A nanobody against the ribosomal protein uL24, mutation by mutation

The target is uL24, a protein of the large ribosomal subunit, here from Synechococcus sp. The part of its surface considered in this document poses a problem of mixed charge. Basic residues (Lys25, Lys29, Arg35, Arg53, Arg65, Lys86) lie among acidic ones (Asp26, Glu32, Glu69, Glu70, Asp84), with only a few greasy side chains, such as Leu34, Leu50 and Val67, between them. A binder must place each charge near its opposite, keep it away from its like, and still find something nonpolar to cover.

Target sequence: MATASPTRTKMRIRKGDTVQVIAGKDKGKTGEVLRTLPWENRVVVQGVNLRTRHVKPAQEGESGRIVTEEASLHASNVMVYSTDKKVASRVEIVVDKDGNKKRKLKKTGELLD

The binder is a nanobody, a single antibody domain that usually makes much of its contact through three loops, CDR1, CDR2 and CDR3. Its residues are numbered straight along the chain.

Starting binder sequence: QVQLQESGGGLVQPGGSLRLSCSASGSIFSLKSMGWYRQALGKQRELVANINPSGKTFYIDSVKGRFTISRDNAKNMVYLQMNSLKPEDTAVYFCNARIDNPYYEGRIILYWGQGTQVTVSS

Predicted starting complex, target first:
């Protein structure tokens, strides 16, 4: 059995989180998570992984158009970012006294929920 | 389709202020957010600030506390008030709009203005 088989690990990053890119050409950038792609373990982060396409003009004499969009990136390339403490942190799941699961920044102790 | 026009750029001394404006034409019903990016000479374009339809804002760390983004949905305007300007804020500032892709639900298309130059020098 291959050890790299897909897992069903629940993504700990959610739409609306602020994250910092920790690897790749956009390393260091922060932005809001615009959406998640849980089955692919990917996220789309505002201002990160911008792809530019040159769209041919629709009529003669018109200039072509540049259209951009954020492409997804693997969730392992980002960490949730505390804007107050200015640090990226792993997220851990904690259980409160009522049994409710909450997301907590490991480095800062902040609750995200 | 959305068309964007920036104004308000210029030359200022360190510590000075500028207010950028961006007018949007087109349907606002498909608009997800508006924001400001900047590109300094020889650098990649970077996000500066963003504002969602609900009014939720985002700022990169280097401008937080100095810049304020706001929008007037009735006039299809977005503004960037820039205070306490520093030489490192020198860049071309681009207005940006995000709209839903009409062919792929959940995908976003970014529209850009032509840019307005901000120069902070003594």

Every structure and every outcome described here is computed; none of it has been measured in a laboratory. The starting binder is the first current lead, and the model finds no position for it on the target that can be trusted. Each mutant is compared with the current lead of its moment, and replaces it only if the modelled interaction gets stronger.

The first mutant carries R98Q and R107H, both in CDR3. With no reliable pose for the current lead, the contacts of Arg98 and Arg107 are unknown. The modelled interaction gets weaker, and the current lead stays. Gln98 and His107 have no trustworthy placement either. Both mutations reduce positive charge, which may cost attraction to the acidic residues of the target, but the two cannot be separated.

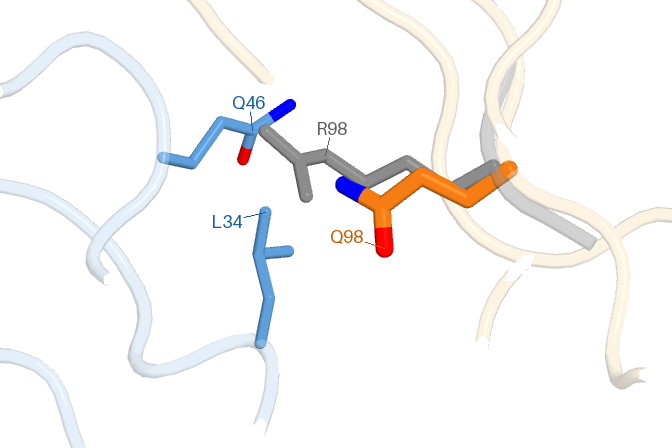
Close-up of R98Q, with the old side chain in gray, the new one in orange and the target's Leu34 and Gln46 in blue; the old binder is laid onto the new pose. The close-ups each come from a single predicted structure, whose polar contacts are dashed; a bond that most other predictions lack is treated as absent in the text.

The next mutant combines F58G in CDR2 with G106S in CDR3. What Phe58 and Gly106 touch in the current lead is again unknown. The modelled interaction gets weaker, so neither mutation is carried forward. The new residues have no dependable contacts. Glycine has no side chain with which to replace an aromatic ring, a plausible part of the loss, though G106S may contribute.

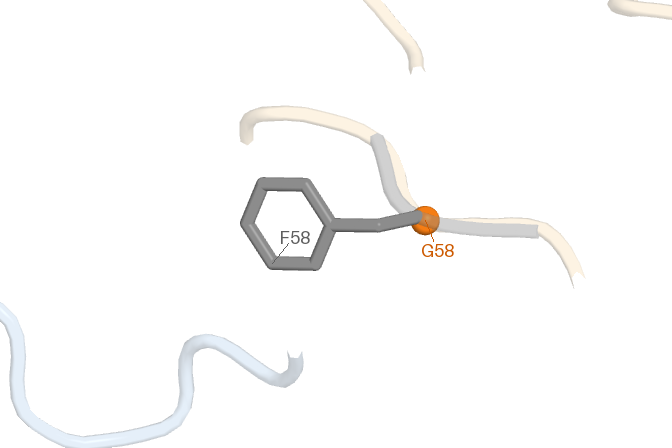
Close-up of F58G, with the old binder laid onto the new pose and no target residue near enough to be drawn.

R98K then tests position 98 alone, exchanging one positively charged side chain for another. Arg98 still has no reliable contacts to describe. The modelled interaction gets weaker, and the current lead is unchanged. Lys98 has no settled pose. Since the charge is the same, charge alone does not account for the result, and the contacts offer no further explanation.

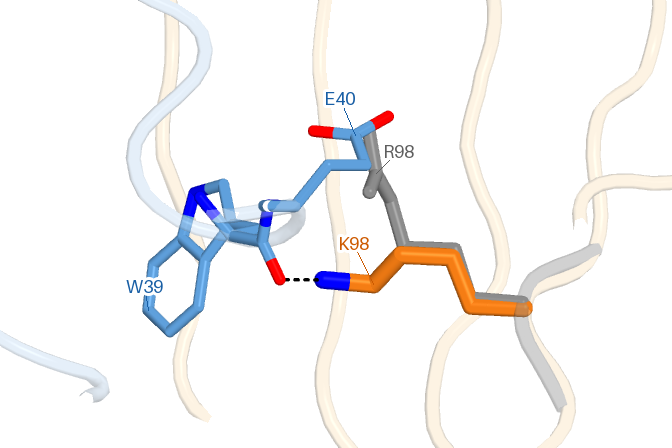
Close-up of R98K with the target's Trp39 and Glu40, the old binder laid onto the new pose.

R107Y, also a single mutation, replaces a charged CDR3 side chain of unknown contacts with an aromatic one. This time the modelled interaction gets stronger, and the mutant becomes the current lead. Tyr107 now packs against the target's Glu69 and Ala71. A broad aromatic side chain can cover neighbouring surface without needing a charged partner, which may be what helps here.

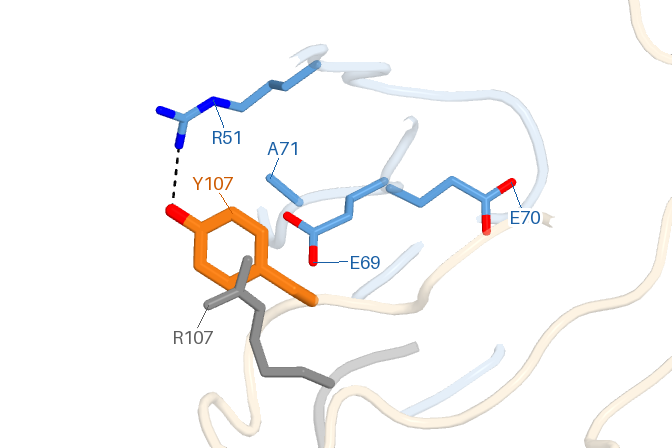
Close-up of R107Y with the target's Arg51, Glu69, Glu70 and Ala71, the old binder laid onto the new pose.

Two more CDR3 mutations come together in Y104P and I108F. In the current lead, Tyr104 makes only slight contact with the target's Arg35. Ile108 packs against Leu34 and Val44, and its backbone hydrogen bonds to the backbone of Glu70. The modelled interaction gets stronger, and both mutations are carried forward. Phe108 covers Leu34, Val44 and now Arg35, though the backbone bond to Glu70 is gone; Pro104 has no lasting contact. Elsewhere, Asn50 gains a hydrogen bond to Gln46, while Phe58 loses its packing on Gln46, Arg98 its packing on Glu70, and Asn101 its hydrogen bond to Glu69. The larger nonpolar surface of Phe108 may help, but the pair was not separated.

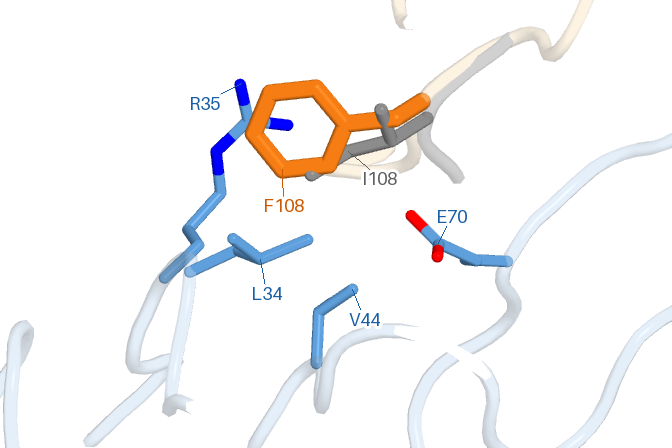
Close-up of I108F with the target's Leu34, Arg35, Val44 and Glu70.

The following mutant joins I28T in CDR1 to N101D and Y107R in CDR3, the last restoring the starting arginine. Ile28 has no steady contact, Asn101 only grazes Arg35, and Tyr107 packs on Glu69. The modelled interaction gets stronger, making this the current lead. Asp101 forms a salt bridge with the target's Arg53, and Arg107 forms one with Glu69, although Arg107 also lies against Arg53, a like charge. Thr28 still touches nothing steadily; Arg98 no longer packs on Leu34, nor Phe108 on Arg35. The two new pairings of opposite charge are the likeliest source of the gain, though no single mutation can claim it.

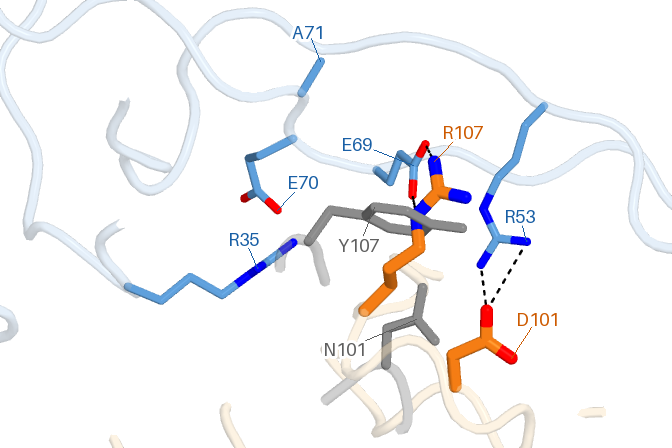
Close-up of Y107R and N101D with the target's Arg35, Arg53, Glu69, Glu70 and Ala71.

R107M, I109V and L110Y change three neighbours in CDR3. Arg107 holds the salt bridge to Glu69, Ile109 packs on Val67, and Leu110 packs on Thr68 and Glu69 while its backbone hydrogen bonds to that of Thr68. The modelled interaction gets much weaker, and the current lead stands. No confident placement remains for any of the three. Methionine is uncharged and cannot replace the salt bridge, which may be one cause among several.

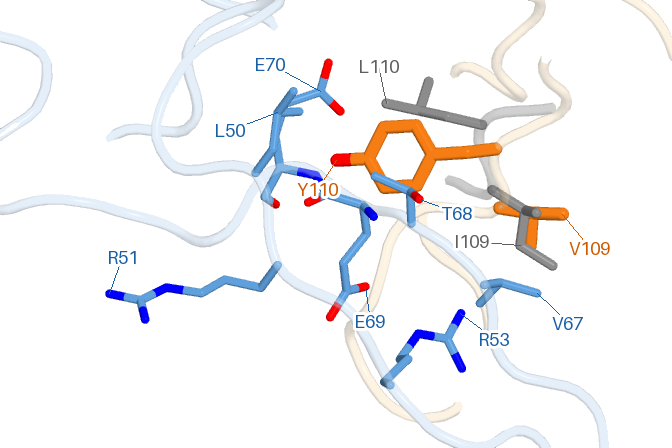
Close-up of L110Y and I109V with the target's Leu50, Arg51, Arg53, Val67, Thr68, Glu69 and Glu70, the mutant laid onto the earlier pose.

Three charged residues enter CDR3 with G106D, F108K and Y111D. Gly106 lies at the edge of contact with Arg35, Phe108 lightly touches Arg53, Thr68 and Glu69, and Tyr111 hydrogen bonds to Arg65. Here the modelled interaction gets much weaker, and the mutations are dropped. The pose is no longer reliable. Lysine at 108 would bring positive charge towards Arg53, a possible source of repulsion, but the other two changes may matter as much.

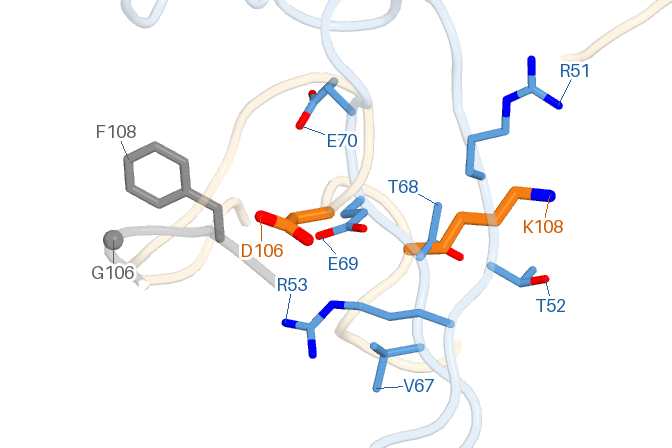
Close-up of F108K and G106D with the target's Arg51, Thr52, Arg53, Val67, Thr68, Glu69 and Glu70, the mutant laid onto the earlier pose.

I99F and L110R pair a CDR3 residue that has no steady target contact, Ile99, with one that does, Leu110, which packs on Thr68 and Glu69 and bonds through its backbone to Thr68. The result is a modelled interaction that gets much weaker, so the current lead is kept. Neither Phe99 nor Arg110 has a dependable pose. Arginine gives up leucine's compact nonpolar character, which may hurt, but I99F shares the test.

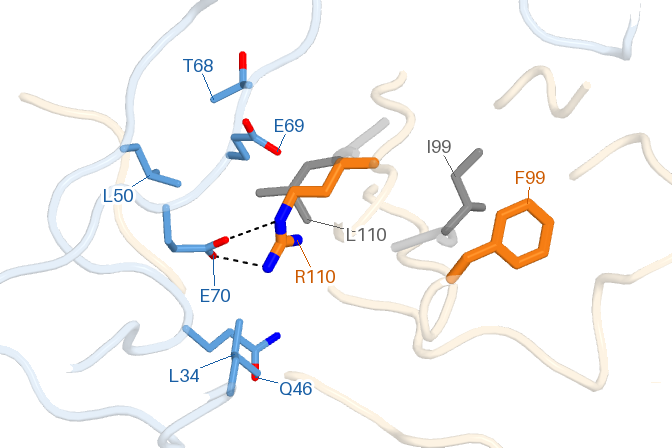
Close-up of L110R and I99F with the target's Leu34, Gln46, Leu50, Thr68, Glu69 and Glu70.

I99A examines position 99 by itself. Ile99 makes no steady contact with the target. The modelled interaction gets weaker, and alanine is not adopted. Ala99 touches nothing steadily either, so the contacts do not explain the loss. The smaller side chain may support the binder's own loop less well.

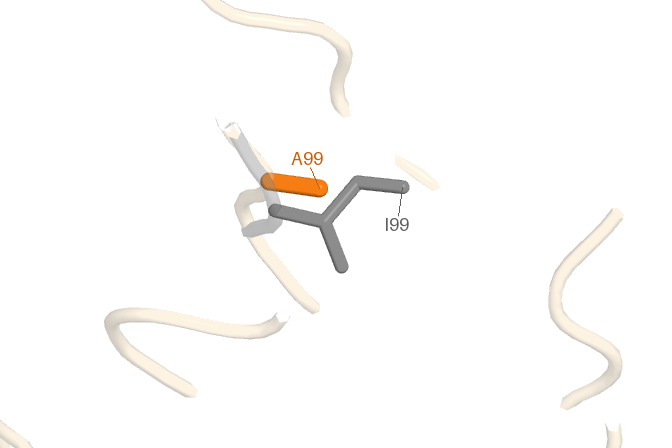
Close-up of I99A, with no target residue near enough to be drawn.

F58L, D101E and L110H reach across CDR2 and CDR3. Phe58 packs on the target's Thr30 and Gly31, Asp101 forms the salt bridge with Arg53, and Leu110 has its packing and backbone bond at Thr68. With all three changed, the modelled interaction gets much weaker, and the current lead remains. No reliable contacts survive to be read. Glutamate keeps the negative charge of aspartate but is longer, so it may not fit the same pairing; the blame cannot be divided.

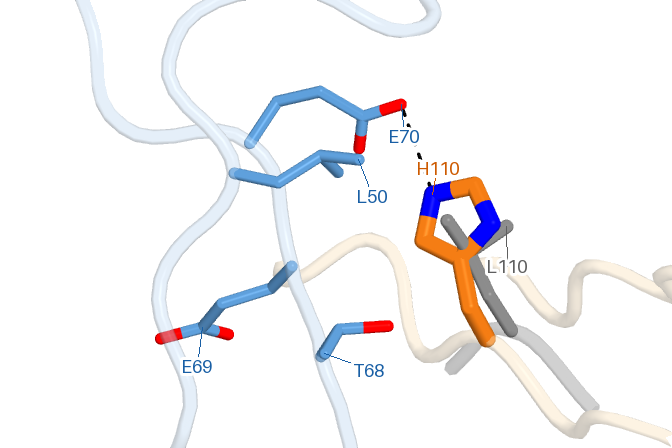
Close-up of L110H with the target's Leu50, Thr68, Glu69 and Glu70.

F58L and F108L replace two phenylalanines with leucine. Phe58 packs on Thr30 and Gly31, while Phe108 makes light contact with Arg53, Thr68 and Glu69. The modelled interaction gets much weaker, and both phenylalanines stay. The mutant has no trustworthy pose. Leucine is nonpolar too, so what is lost may be the aromatic ring at one site or both.

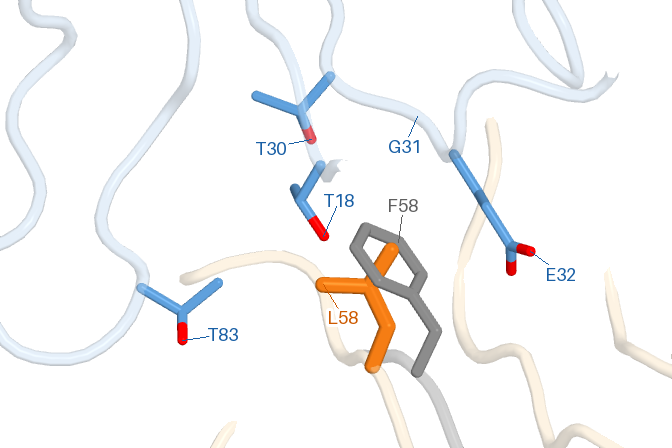
Close-up of F58L with the target's Thr18, Thr30, Gly31, Glu32 and Thr83.

In R107P and F108H, the first residue provides the salt bridge to Glu69 and the second the light contacts with Arg53, Thr68 and Glu69. The modelled interaction gets much weaker, leaving the current lead in place. Pro107 merely skims Arg53 and Glu69. His108 hydrogen bonds to Arg35 and packs on it, but Leu110 loses its packing on Glu69. Proline has no charge with which to hold Glu69, and the new histidine contacts evidently do not make up the difference in the model.

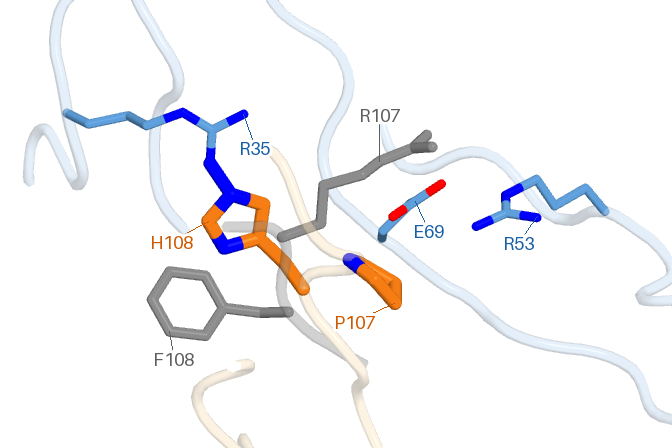
Close-up of R107P and F108H with the target's Arg35, Arg53 and Glu69.

F58Y adds a single hydroxyl group to the ring that packs on Thr30 and Gly31. The modelled interaction gets much weaker, and phenylalanine is retained. Yet Tyr58 gains hydrogen bonds to Thr30, including one to its backbone, and still packs on Gly31; the listed loss is Arg107's packing on Arg53. These contacts do not explain so large a drop. The added polar group may be poorly accommodated, but that is only a guess.

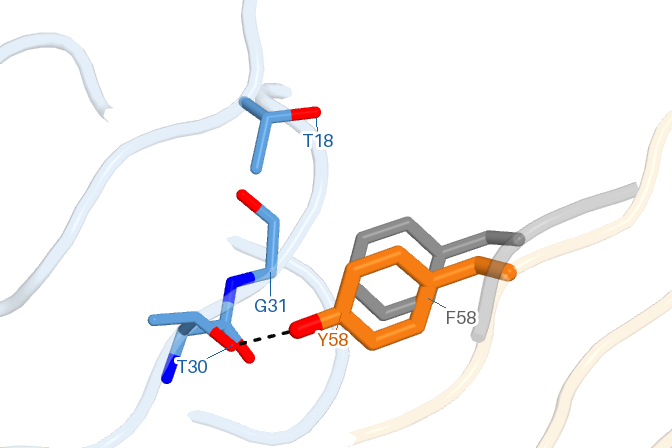
Close-up of F58Y with the target's Thr18, Thr30 and Gly31.

F108I isolates the other phenylalanine, whose contacts with Arg53, Thr68 and Glu69 are slight. The modelled interaction gets much weaker, and the mutation is set aside. Ile108 has no confident pose. Isoleucine is nonpolar but not aromatic, so the ring itself may matter here, even though its listed contacts look modest.

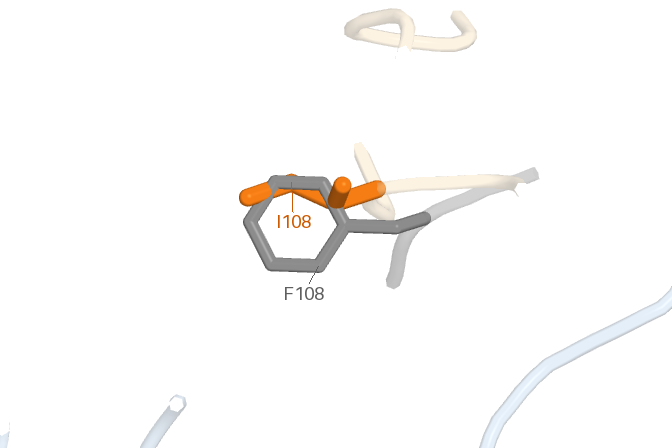
Close-up of F108I, with no target residue near enough to be drawn.

F58Y returns alongside D101E and I109G. The residues replaced are Phe58 on Thr30 and Gly31, Asp101 in its salt bridge with Arg53, and Ile109 on Val67. The modelled interaction gets much weaker, and the current lead does not change. No placement can be relied upon. Glycine removes the whole side chain that covers Val67, a likely contributor, while F58Y is already costly alone in the model.

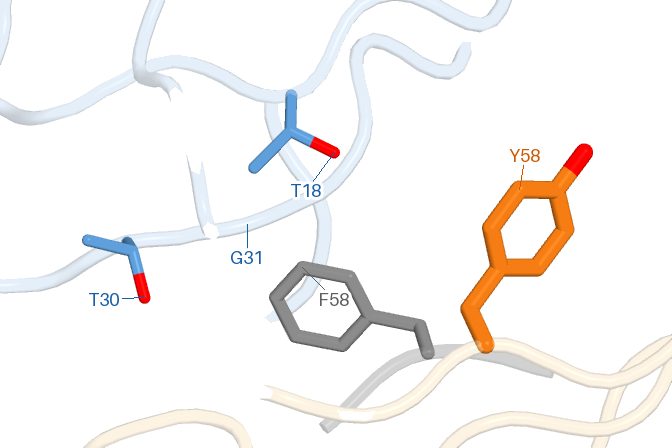
Close-up of F58Y with the target's Thr18, Thr30 and Gly31.

R98Q, D101E and F108Y alter three CDR3 positions. Arg98 forms a salt bridge with Glu70, Asp101 one with Arg53, and Phe108 has its light contacts. Once more the modelled interaction gets much weaker, and none of the three is kept. The pose is lost. Glutamine is neutral and cannot replace the salt bridge to Glu70, which may account for part of the effect.

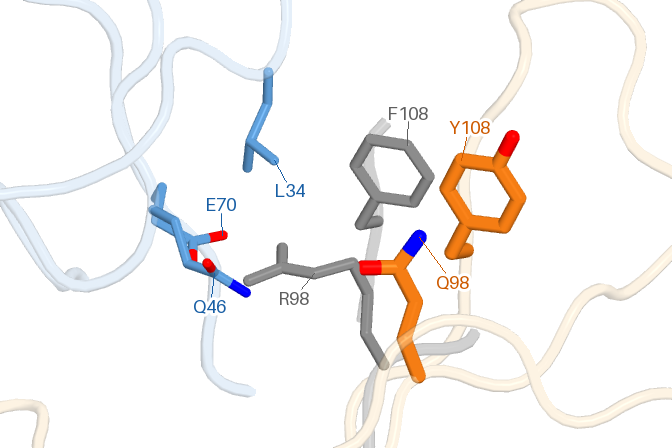
Close-up of F108Y and R98Q with the target's Leu34, Gln46 and Glu70, the mutant laid onto the earlier pose.

N50Q and D101Y pair a CDR2 change with one in CDR3. Asn50 hydrogen bonds to Gln46 and packs on it; Asp101 forms the salt bridge with Arg53. The modelled interaction gets much weaker, and the current lead holds. Neither new residue has a reliable position. Tyrosine lacks the negative charge that pairs with Arg53, a reasonable partial cause, with N50Q untested alone.

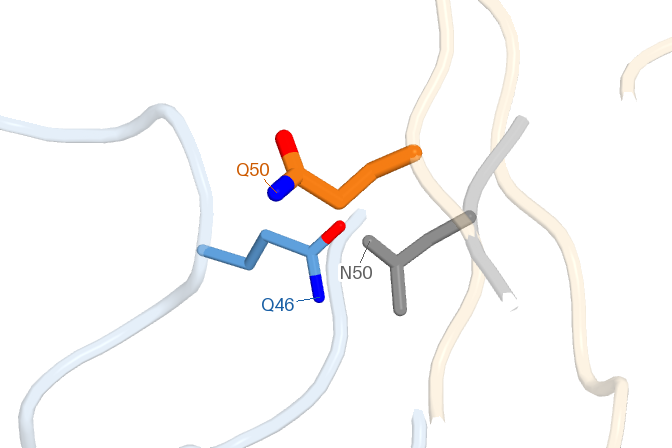
Close-up of N50Q with the target's Gln46.

L31I in CDR1, P53N in CDR2 and E105P in CDR3 all fall on residues with no steady target contact. The modelled interaction gets stronger, and this mutant becomes the current lead. Ile31, Asn53 and Pro105 make no steady contact either, so the interface does not explain the gain. The mutations may act within the binder's own loops, but which of them matters is unknown.

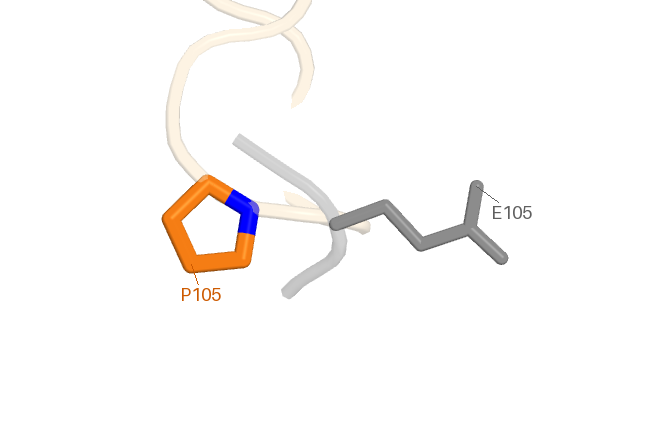
Close-up of E105P, with the old binder laid onto the new pose and no target residue near enough to be drawn.

This last mutant is the best of the series, and its modelled interaction is much stronger than that of the starting binder. The predicted interface carries moderate confidence, not certainty.

Final binder sequence: QVQLQESGGGLVQPGGSLRLSCSASGSTFSIKSMGWYRQALGKQRELVANINNSGKTFYIDSVKGRFTISRDNAKNMVYLQMNSLKPEDTAVYFCNARIDDPYPPGRFILYWGQGTQVTVSS

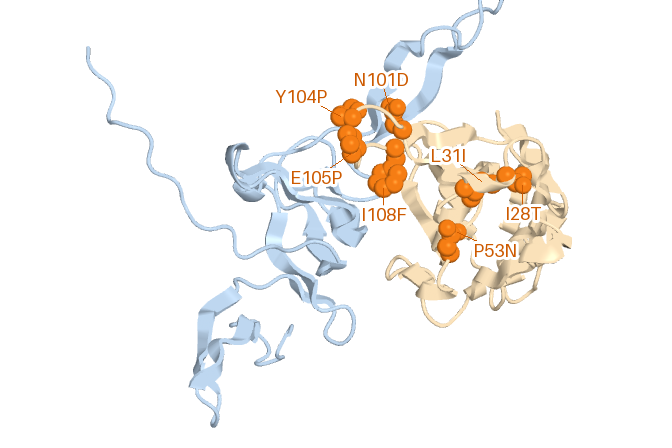
The whole final complex, with the target in pale blue, the binder in pale orange and the side chains that differ from the start as orange spheres.

What this target wants, as far as the predictions show, is a CDR3 that matches its alternating charges and covers the small nonpolar patches between them. The predictions favor arginine at 98, facing Glu70, and at 107, facing Glu69, with aspartate at 101 facing Arg53. Lysine at 98 was weaker in the starting binder, so positive charge alone may not suffice there. Position 107 depends on context: tyrosine improved the starting binder, and arginine returned only alongside N101D and I28T. Glutamate and tyrosine at 101 appear only in losing combinations, so their own cost is unknown.

Phenylalanine is favored at 58, over Thr30 and Gly31, and at 108, near Leu34. The clearest evidence is that F58Y and F108I each weaken the modelled interaction greatly on their own. Ile109 over Val67 and Leu110 over Thr68 and Glu69 supply nonpolar packing, and Leu110 adds a backbone hydrogen bond; every replacement there came with other mutations. Ile99 is worth keeping despite having no steady contact, since alanine alone is weaker.

Polar contacts complete the predicted interface: Asn50 with Gln46, Tyr111 and Gln1 with Arg65, Trp112 with Thr68, Asp61 with Tyr81, and a salt bridge from Lys56 to Glu32. Of these, only Asn50 and Tyr111 were ever changed, and never alone. The predictions advise against neutralizing the paired charges, trimming or adding polarity to the phenylalanine at 58, and replacing the one at 108. They also warn that a new hydrogen bond, such as that of Tyr58, does not guarantee a stronger modelled interaction, and that a residue far from the target may still matter.